The target is a bacterial type II toxin-antitoxin system RelE/ParE family toxin.

Target sequence: MRTTYVYGTEFWDFYNKQRPEVQDKIDWIIGLVRTLRMIPEKFFKHLEGSDGLFEIRIKAGRDIFRIICFFDEGYLIILLNGFQKKSAKTPRREIEKAERLKKNYYEDKSRK

Starting nanobody, numbered sequentially along the chain: EVQLVESGGGVVQPGGSLRLSCAASGFTFSRYIMSWVRQAPGKGPEWVSSIVRSGKYTYYADSVKGRFTISRDNSKNTLYLQMNSLRPEDTALYYCAREIPGLFGTFDKSSQGTLVTVSS

All structures and binding effects described here are computed predictions, not measurements.

Problem: Binder V52 rests against target D24 and W28. What does V52G do?

Solution: It is predicted to destabilize the complex greatly, and no reliable binding geometry emerges. Removing the side chain probably leaves a gap beside the target's tryptophan. The starting design remains the baseline.

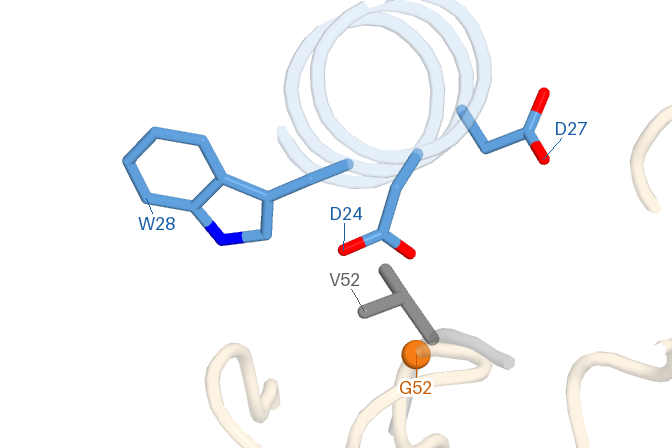
V52G, with the old residue gray, the new one orange, and target D24, D27 and W28 blue. Each close-up shows one of several predicted models, with close polar atoms joined by dashes; the text follows the consensus of the predictions, so the two can differ.

Problem: Binder Y59 covers target W28, G31, L32 and T35. How does Y59E fare?

Solution: It scores far below the baseline, and its placement is uncertain. This largely nonpolar patch probably cannot repay the cost of burying a carboxylate.

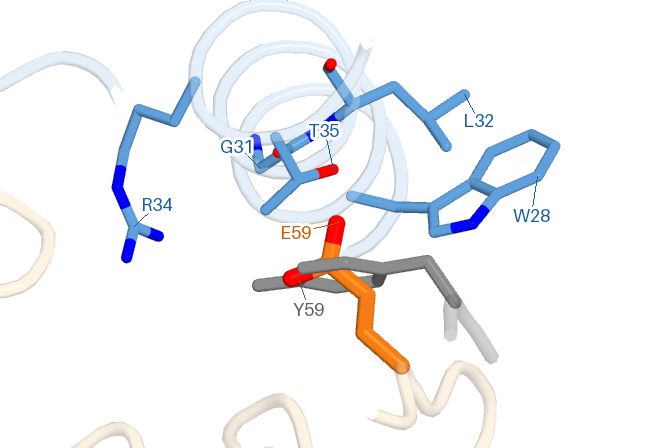
Y59E beside target W28, G31, L32, R34 and T35.

Problem: Binder Y57 lies against target D24, K25 and W28. What follows from Y57A?

Solution: The edit is predicted to impair binding severely. No dependable complex is modelled, perhaps because a methyl group cannot span the surface the ring covers.

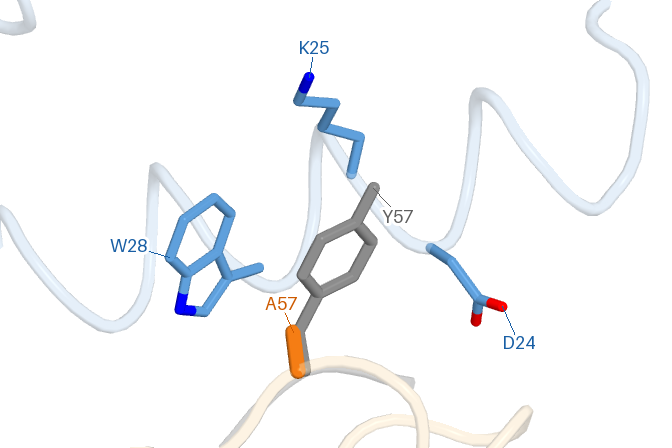
Y57A overlaid on the baseline pose, with target D24, K25 and W28.

Problem: Binder F104 sits among target T4, F11, W12, D27 and I30. What does F104W do?

Solution: It is predicted to stabilize the complex and joins the baseline. Tryptophan trades target T4 for V6, keeps the other contacts and hydrogen-bonds to D27, while binder Y59 loses target W28. The larger ring and its NH donor likely suit a hydrophobic pocket with an acidic edge.

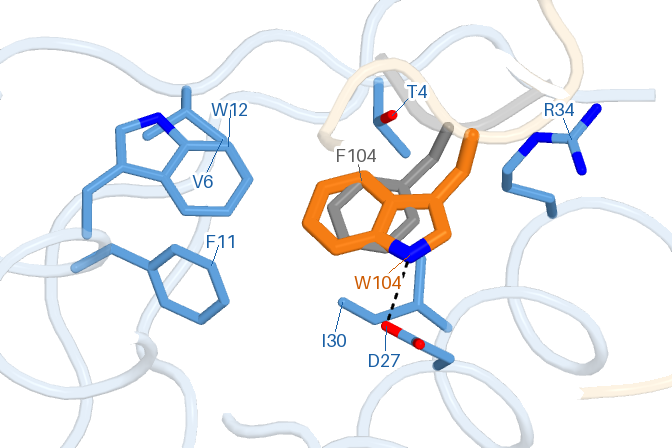
F104W among target T4, V6, F11, W12, D27, I30 and R34.

Problem: Binder Y59 now touches target G31, L32 and T35. How does Y59L compare?

Solution: It scores about level with the baseline and is not kept. Leucine meets target W28, G31 and L32, and binder W104 gains target R34. Hydrophobic packing at 59 seems to suffice without a ring.

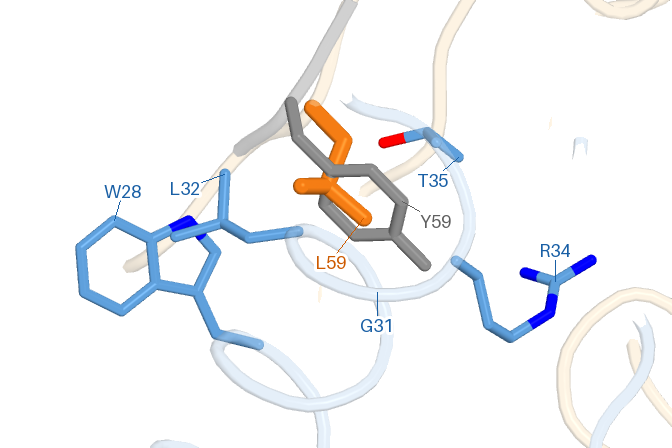
Y59L beside target W28, G31, L32, R34 and T35.

Problem: Binder Y57 contacts target D24, K25 and W28. What happens with Y57T?

Solution: The mutant underperforms badly in silico and cannot be placed with confidence. Threonine retains a hydroxyl but probably lacks the ring's reach and breadth.

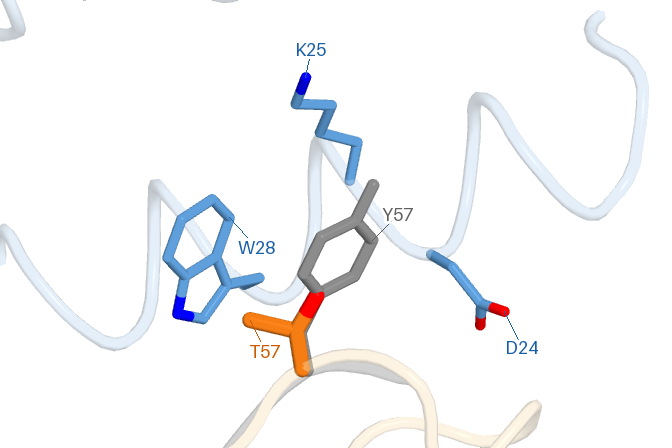
Y57T overlaid on the baseline pose, with target D24, K25 and W28.

Problem: Binder G102 only grazes target W12. What does G102F do?

Solution: Predicted binding is essentially unchanged, so glycine stays. The ring reaches target W12 and Y15, while binder W104 loses target V6. The added packing may be too peripheral to matter.

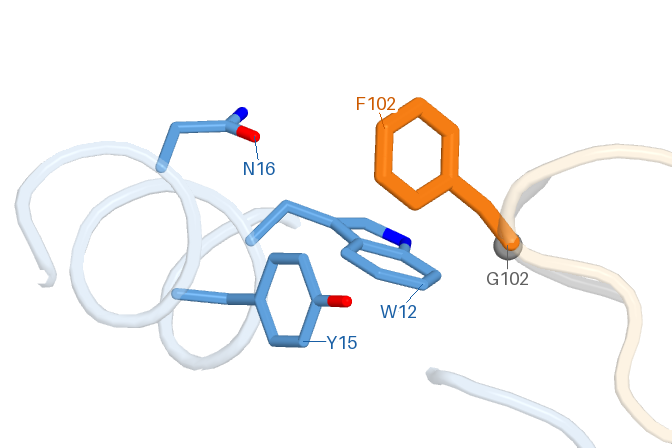
G102F near target W12, Y15 and N16.

Problem: G102M replaces the same binder glycine at the edge of target W12. How does it fare?

Solution: It scores on a par with the baseline and is set aside. Methionine leans on target W12, but a flexible chain apparently gains no more here than a ring.

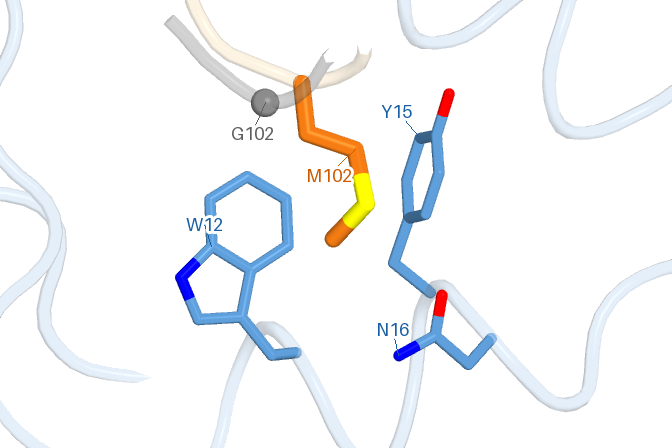
G102M near target W12, Y15 and N16.

Problem: Binder G102 still just brushes target W12. What about G102Y?

Solution: The edit is roughly neutral in silico and is not adopted. Tyrosine contacts target W12 and Y15 and hydrogen-bonds to N16. That bond may merely replace one to water.

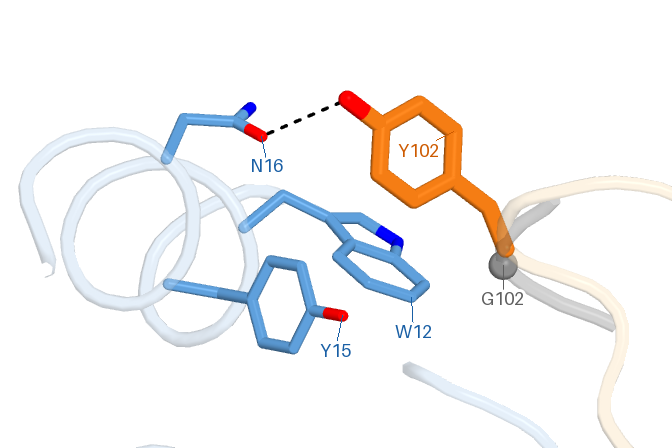
G102Y near target W12, Y15 and N16.

Problem: Binder G105 makes marginal contact with target R34. What follows from G105F?

Solution: The mutant scores about the same, and the baseline stands. The ring settles against target R34, binder Y59 regains target W28, and binder W104 loses target V6. These shifts may cancel.

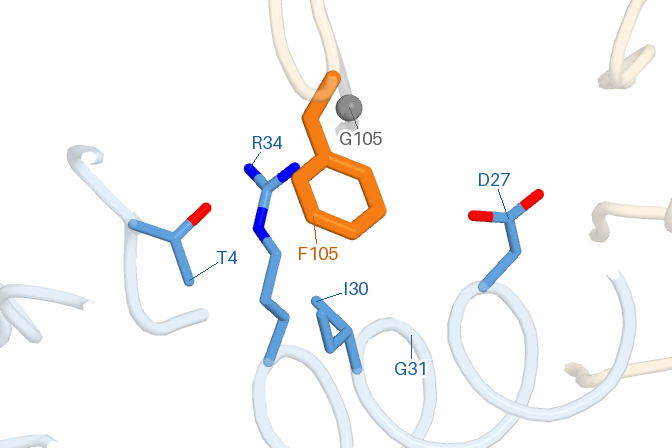
G105F with target T4, D27, I30, G31 and R34.

Problem: Binder Y57 adjoins target D24, K25 and W28. How does Y57D compare?

Solution: It is predicted to destabilize the complex sharply, leaving no trustworthy bound arrangement. Aspartate probably forfeits the ring's packing while bringing negative charge near target D24.

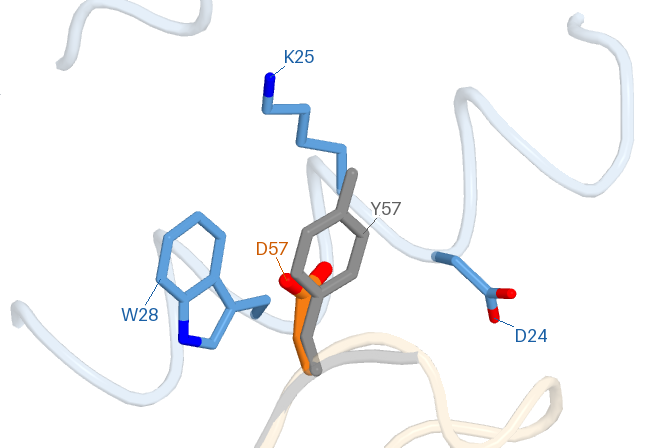
Y57D overlaid on the baseline pose, with target D24, K25 and W28.

Problem: Y57K replaces that same binder tyrosine against target D24, K25 and W28. What happens?

Solution: The mutant scores below the baseline. Lysine retains only target W28 and forms no salt bridge with D24, while binder W104 loses its packing against target D27. A positive chain seems a poor substitute for a flat ring.

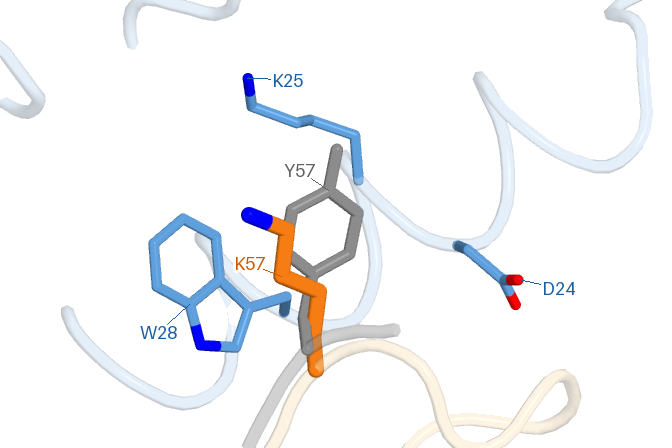
Y57K beside target D24, K25 and W28.

Problem: Binder L103 has no persistent contact with the target. What does L103N do?

Solution: It is predicted to improve binding and is carried forward with F104W. Asparagine makes no lasting contact either, and binder W104 loses target V6, so the contacts do not explain the gain. A polar residue might better suit the loop's shape or exposure.

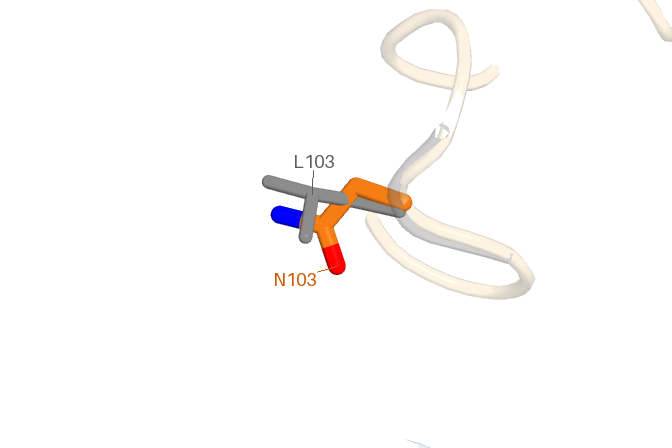
L103N, with no target residue close enough to draw.

Problem: Binder W104 nestles against target F11, W12, D27 and I30, hydrogen-bonding to D27. How does W104I fare?

Solution: It scores far below the new baseline. Isoleucine touches target T4, W12, I30 and R34 but loses F11 and D27. Hydrophobicity alone appears insufficient for this pocket.

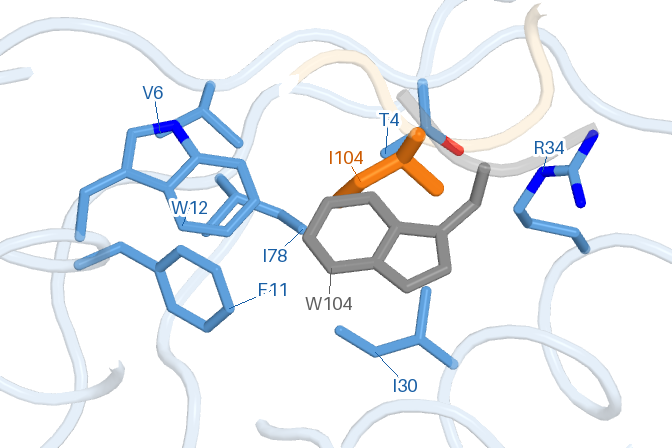
W104I among target T4, V6, F11, W12, I30, R34 and I78.

Problem: Binder Y59 rests on target G31, L32 and T35. What follows from Y59H?

Solution: The edit is predicted to impair binding greatly. Histidine contacts target W28, G31 and L32 and hydrogen-bonds to the backbone of W28 and L32, but T35 is released. Binder T58 also loses its backbone hydrogen bond to target W28. The new bonds probably cannot offset placing a polar ring on this patch.

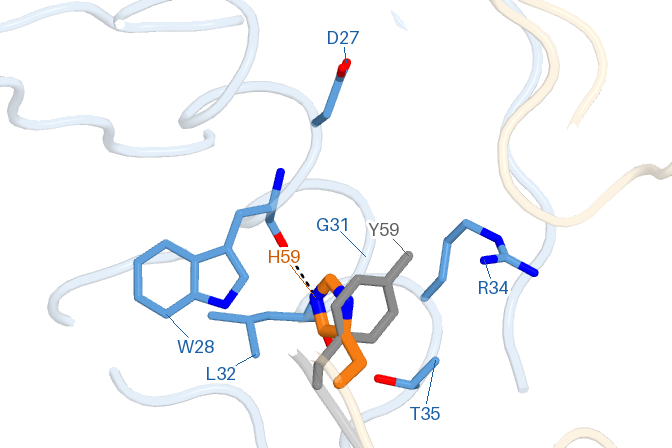
Y59H beside target D27, W28, G31, L32, R34 and T35.

Problem: With N103 in the baseline, binder Y57 still meets target D24, K25 and W28. What does Y57K do here?

Solution: It underperforms by a wide margin in silico. Lysine again keeps only target W28, and although binder Y59 regains that residue, this apparently cannot replace the ring's coverage.

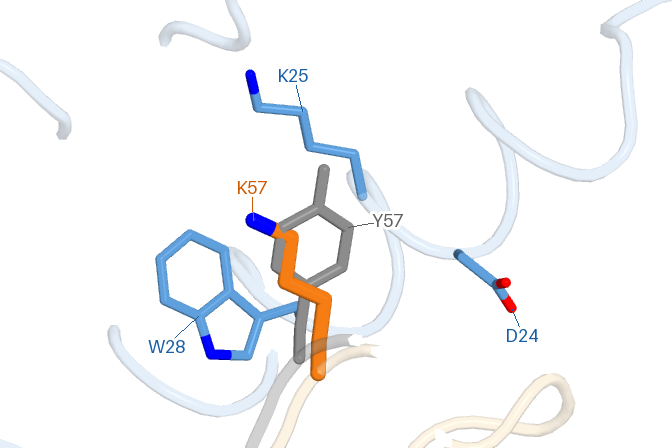
Y57K with target D24, K25 and W28.

Problem: Binder W104 contacts target F11, W12 and I30 and hydrogen-bonds to D27. How does W104E compare?

Solution: It is predicted to destabilize the complex, so tryptophan stays. Glutamate touches target T4 and R34 and hydrogen-bonds to T4, partly through the backbone, but lies near the like-charged D27. Binder E99 gains a salt bridge to target R34, and binder G102 and N103 hydrogen-bond to the target backbone at V6 and T4, respectively. Binder T58 loses its bond to target W28. Repulsion and lost aromatic packing probably outweigh the new polar network.

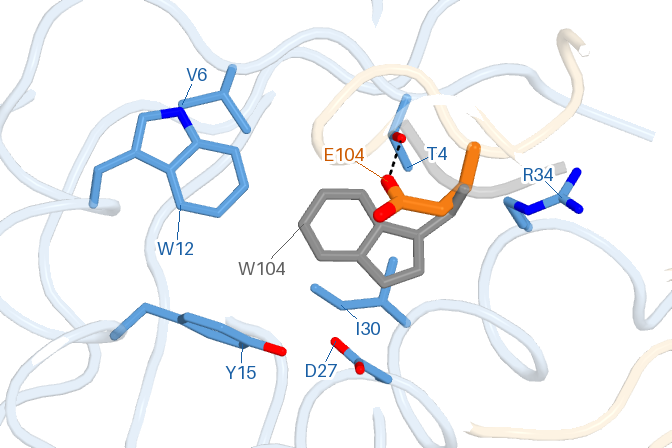
W104E among target T4, V6, W12, Y15, D27, I30 and R34.

The best design carries F104W and L103N, scores far above the start and has a confidently predicted interface.

Final sequence: EVQLVESGGGVVQPGGSLRLSCAASGFTFSRYIMSWVRQAPGKGPEWVSSIVRSGKYTYYADSVKGRFTISRDNSKNTLYLQMNSLRPEDTALYYCAREIPGNWGTFDKSSQGTLVTVSS

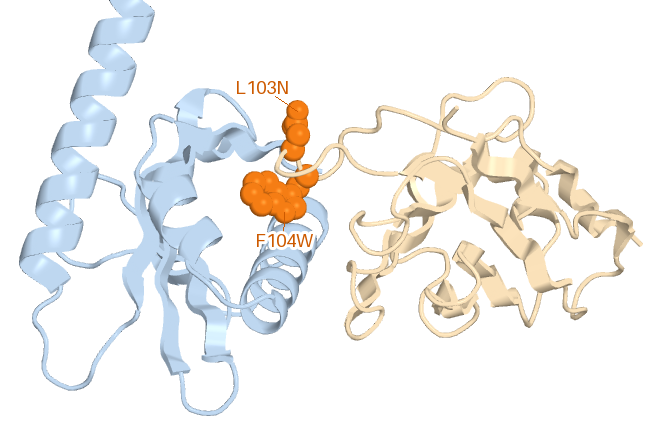
The final complex, with the target pale blue, the binder pale orange, and the F104W and L103N side chains as orange spheres.

The predictions favor a binder that covers the target's helical face from D24 to T35 and reaches F11 and W12. Binder position 104 does best with tryptophan, which combines aromatic packing with a hydrogen bond to target D27. Around target W28, the binder is best served by valine rather than glycine at 52, tyrosine at 57, and tyrosine or leucine at 59. Binder R53 forms modelled salt bridges with target D24 and D27, and binder S54 hydrogen-bonds to that same D24, though no mutant tests either.

Asparagine is favored over leucine at binder 103, while the larger residues tried at 102 and 105 add contacts without predicted benefit. The predictions argue against small or charged residues at 57, glutamate or histidine at 59, and isoleucine or glutamate at 104.